Q: A phenylalanine sits between an aspartate and an arginine in a loop of our target, proteinase inhibitor I78 from Clonostachys. The starting design is a 93-residue minibinder.

Target: MPLVDSQATGDKNVEWQNKLVGKTLHEEETTETTFSKKDLPEKHRIVKPGQMMTRDFRVDRLNVHVNDDNIVTKVNFG

Starting binder: SRIAMLEAMINWLKNELEMFSGKEGEPVAVELSEDEELYEIYPVLRKMRRWLREQGKPLVNGIARVSAGELMKHYKSLLKEFEAELRRLRAAQ

The predicted pose of the binder on its target:
């Protein structure tokens, strides 16, 4: 059963926002401008513009929203 | 905790509403999870599943079609309910 803690959830969202927003997702390398997909949490999905995604809620899943250039614009858990 | 659960569901609903803003006429595919445990854990999922049944939306391969506007209206109703419950719980602390 997943644990839900408002401060821990809020802290994780800020942490990942700081790591990801503005960076290009890359298959292998994390630099000042890229972030390796291998370093994302195990439970994640990448959301592209116009992509259909499951309308469910999973508190431990990181949603990584990217634009057409594969640059992260927003993150949220759910 | 119940407060933390409500806050997570509320935040999720707000992000979903933001995603559909300006797209109310667009079709949306809603896929119901096969993991029955999720419906026991998360009220938002139980209520979404019940809502789809009450709307009479057919499931084709586990997927129901609704308009974004219909879904947003339901999300707003859930948000009001969860925010009211959160206020009650905080007032009781």
């Amino acid at each position: 059963m997943p644990l839900v803690d408002s401060q821990a959830t809020g802290d994780k969202n800020v942490e990942w926002q700081n790591k990801l927003v503005g960076k290009t997702l890359h298959e292998e390398e994390t630099t000042e401008t890229t972030f390796s997909k291998k370093d994302l949490p195990e439970k994640h999905r990448i959301v592209k513009p116009g992509q259909m995604m499951t309308r469910d809620f999973r508190v431990d899943r990181l949603n990584v929203h990217v634009n057409d250039d594969n640059i992260v614009t927003k993150v949220n858990f759910g | 905790s119940r407060i933390a659960m409500l806050e997570a569901m509320i935040n999720w609903l707000k992000n979903e509403l933001e995603m559909f803003s300006g797209k109310e006429g667009e079709p949306v595919a809603v896929e119901l999870s096969e993991d029955e445990e999720l419906y026991e854990i998360y009220p938002v999922l139980r209520k979404m599943r019940r809502w789809l049944r009450e709307q009479g939306k057919p499931l084709v391969n586990g997927i129901a079609r609704v308009s974004a506007g219909e879904l947003m209206k339901h999300y707003k109703s859930l948000l009001k309910e969860f925010e009211a419950e959160l206020r009650r719980l905080r007032a009781a602390q």

What kind of evidence is there on how edits to the binder behave?

A: All the structures and binding effects here are computed predictions, and none is measured. Each variant is made from the best design so far, the incumbent, and compared with it. The starting binder has no reliable placement on the target.

Q: What does Glu26Asn do, in a binder loop?

A: Predicted binding is about the same. The edit removes a negative charge, but Asn26 makes no lasting contact with the target. The starting design remains the incumbent.

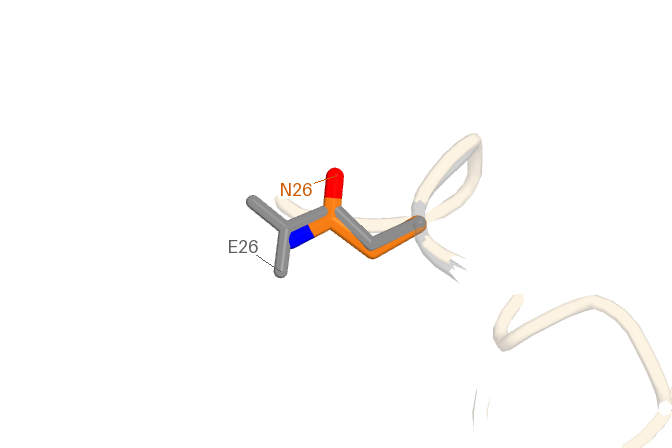
Glu26Asn, with the old binder laid onto the new pose, has the old side chain in gray and the new in orange, while target residues, blue in close-ups, are too distant to be drawn. Each close-up shows one of several predicted models, with close polar atoms joined by dashes; the text goes by what most predictions agree on, which may be fewer bonds.

Q: How about Ala8Asp and Met19Val in the first helix, with Met48Ile in the third?

A: This variant is predicted to bind about as well as the start. Its position on the target is just as uncertain, so there are no contacts to interpret, and the edits are dropped.

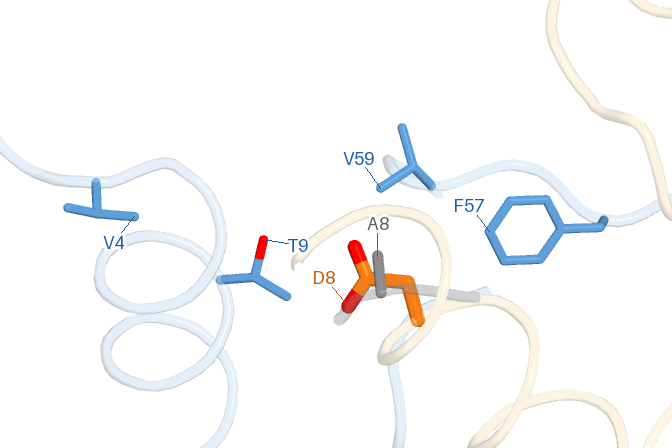
Ala8Asp is shown with target Val4, Thr9, Phe57 and Val59.

Q: And Leu45Val, in the third helix?

A: It is predicted to bind more tightly and becomes the incumbent. The binder now takes a defined position, with Val45 resting against target Phe57. Both side chains are hydrophobic, so the shorter valine may simply fit better beside the ring.

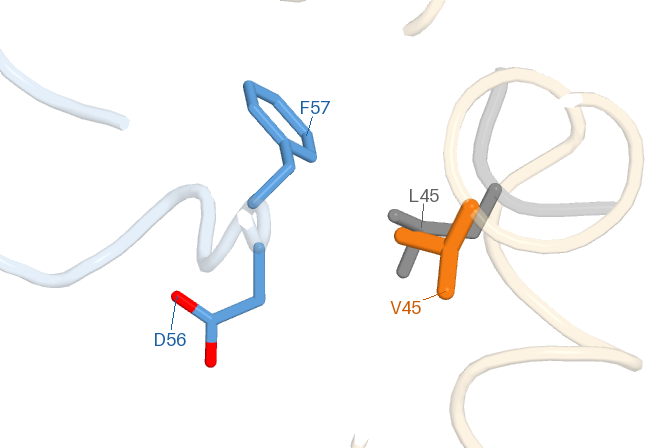
Leu45Val is shown with target Asp56 and Phe57.

Q: What comes of Phe20Trp in the first helix and Arg65Glu in the second strand?

A: Predicted binding hardly moves, and neither edit is kept. Trp20 lies against target Arg55, which Phe20 only grazes, but the fuller contact brings no evident benefit in this pairing. Binder position 65 has no stable partner on the target with either charge.

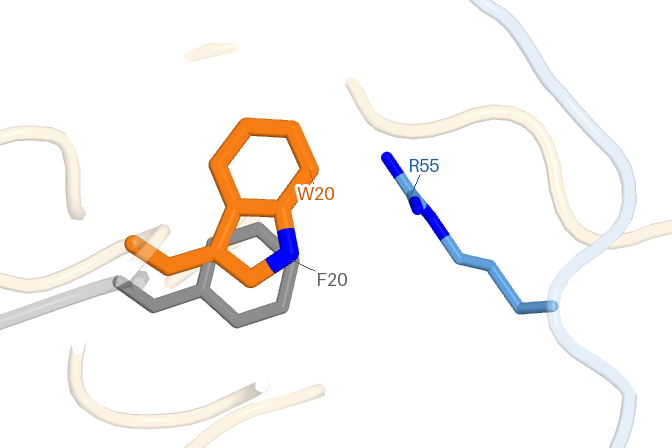
Phe20Trp is shown with target Arg55.

Q: What about Glu7Met in the first helix, together with Val30Pro in the first strand?

A: The variant is predicted to bind more weakly and is dropped. In the incumbent, Glu7 hydrogen-bonds to target Ser6 and Val30 sits against target Arg55, whereas the variant cannot be placed reliably. Methionine lacks the carboxylate for that bond, and proline tends to disrupt strands, so either edit could be responsible.

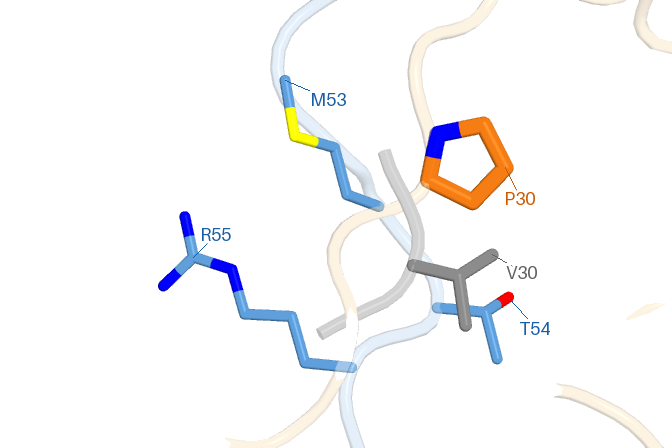
Val30Pro is shown with target Met53, Thr54 and Arg55.

Q: Suppose the edits are Ala29Gly in the first strand, Tyr42Phe in a loop and Arg65Leu in the second strand.

A: Together they leave predicted binding much as it is, so the incumbent stays. Ala29 rests on target Met52, while Gly29 only brushes Met52, Met53 and Arg55. Leu65 gains a faint contact with that same Met52. Phe42 meets target Phe57 and Val59 as the tyrosine does, suggesting that the ring provides this contact without needing the hydroxyl.

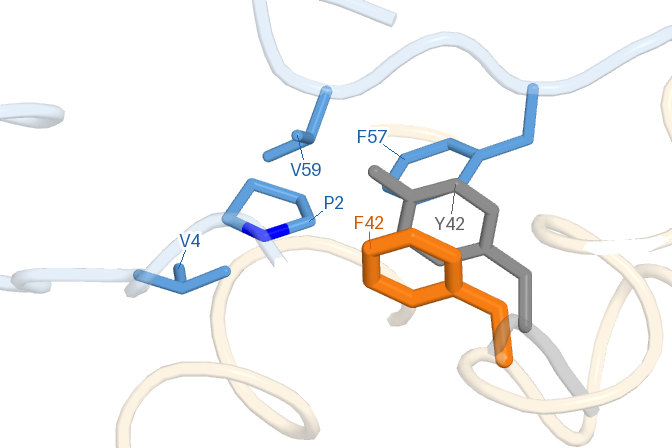
Tyr42Phe is shown with target Pro2, Val4, Phe57 and Val59.

Q: How do Ala8Trp in the first helix and Glu31Gln in the first strand fare?

A: With both, the binder is predicted to bind more weakly, so they are discarded. The incumbent's Ala8 just reaches target Phe57 and Val59, and its Glu31 lies against target Thr54. The variant has no dependable placement. Tryptophan may be too bulky for the space, although its effect cannot be separated from the lost charge at 31.

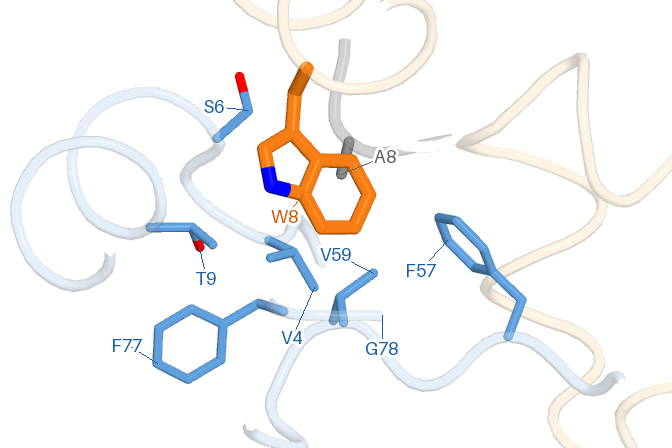
Ala8Trp is shown with target residues including Val4, Phe57, Val59 and Phe77.

Q: And Ala4Phe in the first helix, Glu31Tyr in the first strand and Asp35Ala in a loop?

A: This variant is also predicted to bind more weakly and is set aside. In the incumbent, Ala4 skims target Val4, Asp5 and Ser6, Glu31 meets target Thr54, and Asp35 lightly touches target Arg58. After the edits, the binder's position is uncertain. Added aromatic bulk or the loss of two acids near target arginines could explain it.

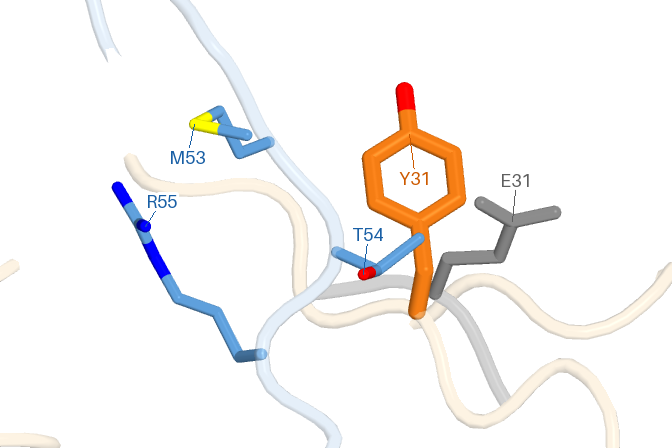
Glu31Tyr is shown with target Met53, Thr54 and Arg55.

Q: What happens when Glu26Asn is combined with Val45Asn?

A: The variant is predicted to bind far more tightly, and both edits enter the incumbent. Where Val45 only leans on target Phe57, Asn45 fits against both Asp56 and Phe57 and hydrogen-bonds to the Phe57 backbone. Elsewhere, binder Ala8, Trp12 and Tyr42 gain contacts with target Phe57, Asp56 and Arg58, respectively.

Asn26 still has no stable target contact, and that edit alone is neutral in the starting design. This points to Asn45, whose small amide seems suited to the loop's backbone, though it is an inference across different backgrounds.

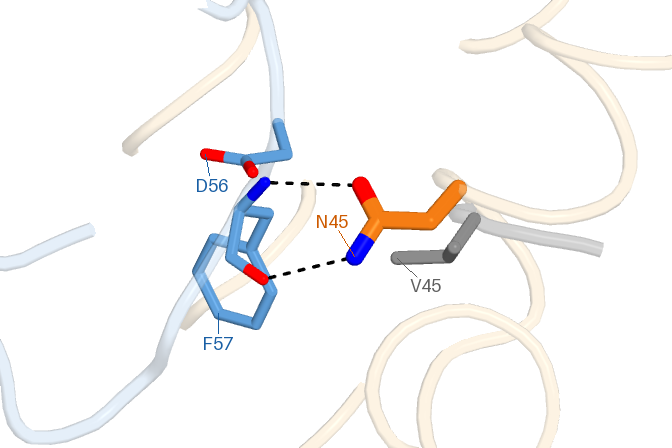
Val45Asn is shown with target Asp56 and Phe57.

Q: What does Ile63Leu do, in the second strand?

A: It makes no appreciable difference to predicted binding, so Ile63 stays. Both isomers nestle against target Met52, whose flexible side chain can plausibly accommodate either shape.

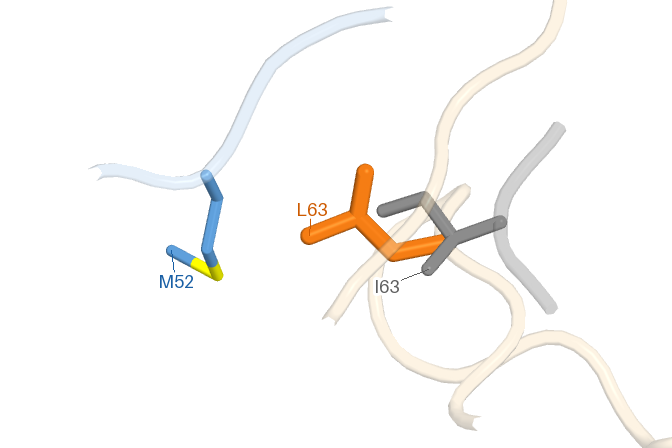
Ile63Leu is shown with target Met52.

Q: How about Ala4Glu and Met5Glu, early in the first helix?

A: That variant is predicted to bind more weakly and is not kept. Ala4 and Met5 both lie against target Val4, while neither glutamate holds a contact with the target. Charged groups are poor partners for valine, and nearby target Asp5 may repel them, but each edit's share is unknown.

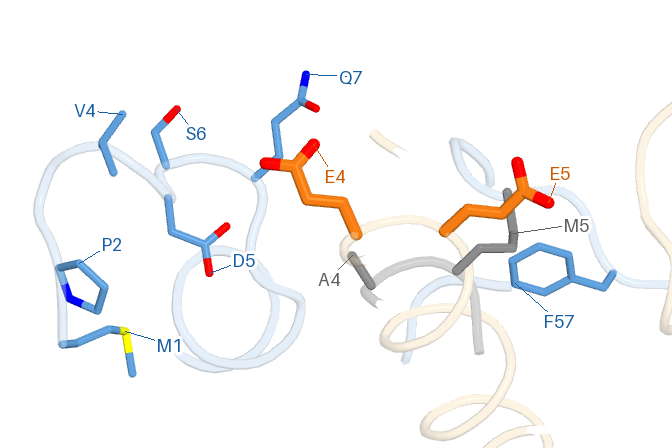
Ala4Glu and Met5Glu are shown with target residues including Pro2, Val4, Asp5 and Ser6.

Q: What is the effect of Asn45Met?

A: With methionine there, the binder is predicted to bind far more weakly, so Asn45 stays. Met45 still touches target Asp56 and Phe57, but the backbone hydrogen bond is gone. Binder Ala8 also loses target Phe57, and binder Tyr42 loses target Arg58. A new hydrogen bond from binder Ser33 to that arginine does not compensate. Nonpolar contact alone apparently cannot replace the amide.

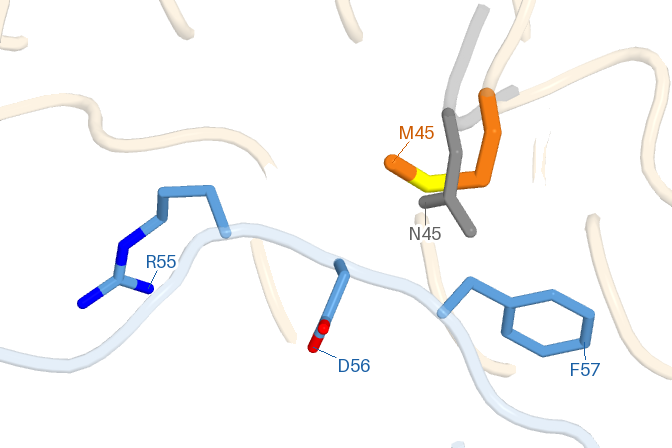
Asn45Met is shown with target Arg55, Asp56 and Phe57.

Q: And Asn45Asp?

A: It too is predicted to bind far more weakly and is rejected. Asp45 keeps the hydrogen bond to the target's Phe57 backbone and adds a salt bridge to target Arg58. However, it no longer nestles against Phe57, and it puts a negative charge beside target Asp56. Binder Asp35 loses its own salt bridge to Arg58, and binder Leu38 and Tyr42 lose target Asp56 and Val59, respectively. Repulsion is a likely cause, which suggests that the hydrogen bond needs to come from a neutral group.

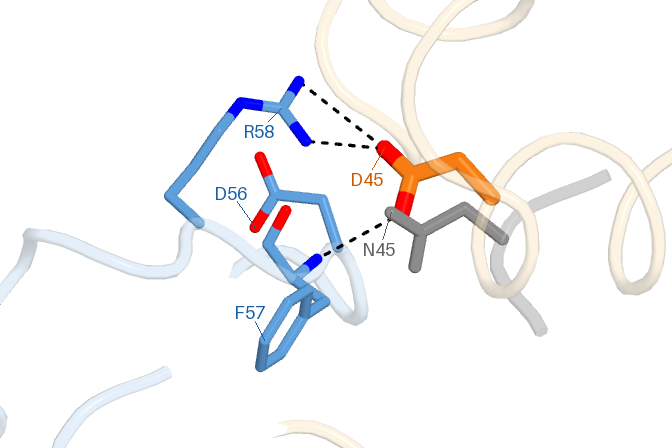
Asn45Asp is shown with target Asp56, Phe57 and Arg58.

Q: What about Arg2Tyr, at the start of the first helix?

A: The prediction is that it binds more weakly, so Arg2 is retained. Neither residue has a persistent target contact. Binder Tyr42 loses its contact with target Arg58, but nothing at the edited position explains the result.

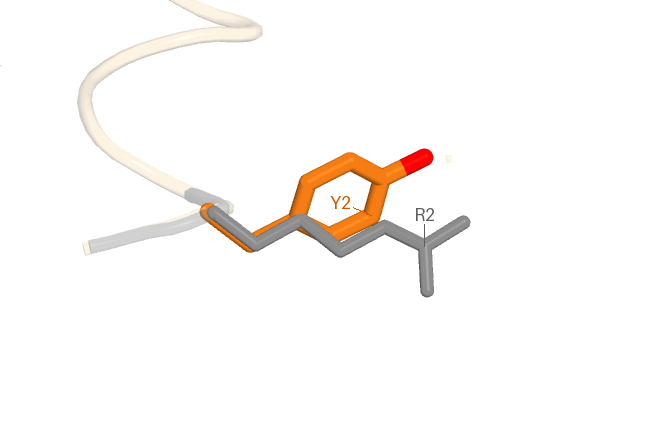
Arg2Tyr is shown with no target residue near enough to be drawn.

Q: What comes of Ala29Ile in the first strand, Ser33Glu in the following loop and Leu38Gly in the second helix?

A: The variant is predicted to bind more tightly, and all three edits are carried forward. The binder shifts on the target. Where Ala29 rests on target Met52, Ile29 lies against Met53 and forms backbone-to-backbone hydrogen bonds with Met52 and Thr54, as paired strands do. Ser33 only grazes the target, but Glu33 makes a salt bridge with Arg55, a backbone hydrogen bond to Asp56 and close contact with Asp56 and Arg58. Gly38 gives up leucine's contacts with those last two, apart from a light touch on Arg58.

Elsewhere, binder Glu16 trades its salt bridge with target Arg55 for a hydrogen bond to Thr54, and binder Phe20 gains target Met52 and Met53. Binder Glu31 and Tyr42 lose their packing against target Thr54 and Arg58, respectively. Backbone pairing and charge matching may account for the gain, but no single edit can be credited.

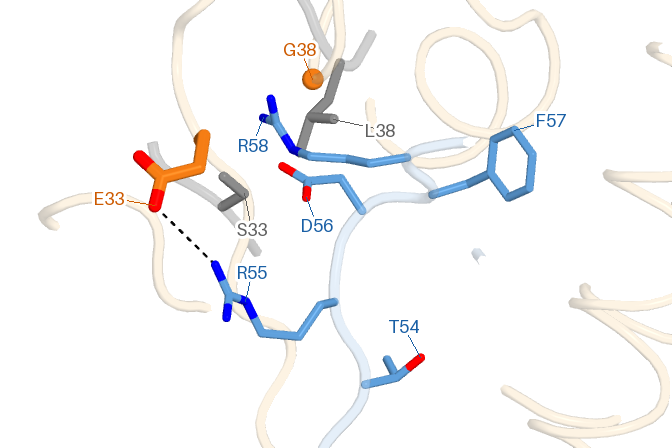
Ser33Glu and Leu38Gly are shown with target Thr54, Arg55, Asp56, Phe57 and Arg58.

Q: How does Val28Ser in the first strand fare with Asn45Lys?

A: This variant is predicted to bind far more weakly, and the incumbent stands. Val28 sits against target Met52 and Met53, and the small, polar serine holds neither. Lys45 touches target Asp56 but loses both the contact with Phe57 and the bond to its backbone. Either loss could matter, and an opposite charge beside Asp56 does not rescue the pair.

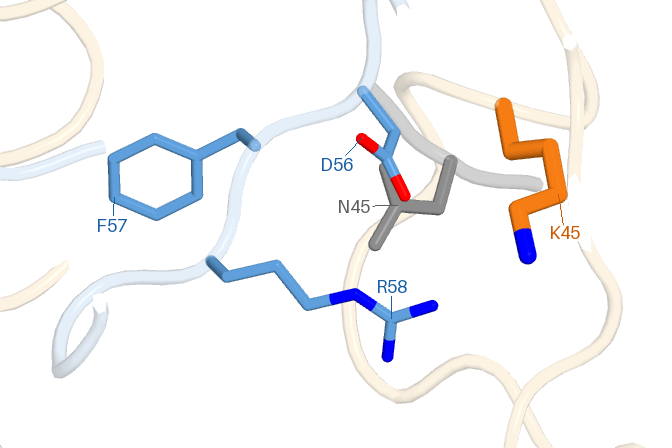
Asn45Lys is shown with target Asp56, Phe57 and Arg58.

Q: Which design is best overall?

A: It is the incumbent carrying Glu26Asn, Ala29Ile, Ser33Glu, Leu38Gly and Leu45Asn relative to the start. It is predicted to bind far more tightly than the starting design, and its interface is modelled with confidence.

Final binder: SRIAMLEAMINWLKNELEMFSGKEGNPVIVELEEDEEGYEIYPVNRKMRRWLREQGKPLVNGIARVSAGELMKHYKSLLKEFEAELRRLRAAQ

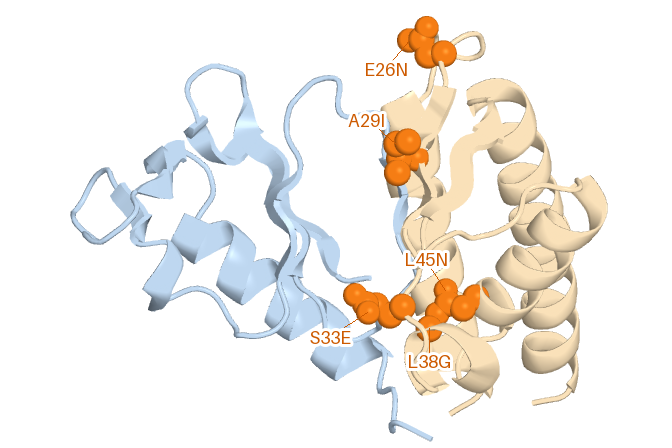
The whole final complex shows the target in pale blue and the binder in pale orange, with side chains that differ from the start as orange spheres.

Q: So what does this target want from a binder?

A: The predictions favor surrounding target Phe57 with nonpolar and aromatic side chains, here binder Ala8, Met9, Trp12, Tyr42 and Val44, while a small neutral amide at 45 bonds to its backbone. They also favor a binder strand that pairs with target Met52 and Thr54 through positions 29 and 31, with hydrophobic residues at 20, 28 and 29 covering the target's Met52 and Met53. Acids at binder 16, 18, 33 and 35 meet target Arg45, Lys74, Arg55 and Arg58, respectively, though no variant isolates those salt bridges.

The clearest things to avoid are methionine or aspartate at binder position 45, and tyrosine at 2 is disfavored for unclear reasons. Less certainly, because the edits come in groups, the predictions argue against lysine at 45, serine at 28, proline in the pairing strand, large aromatics at 4 or 8, and acids at 4 and 5, where nonpolar side chains seem better suited to target Val4.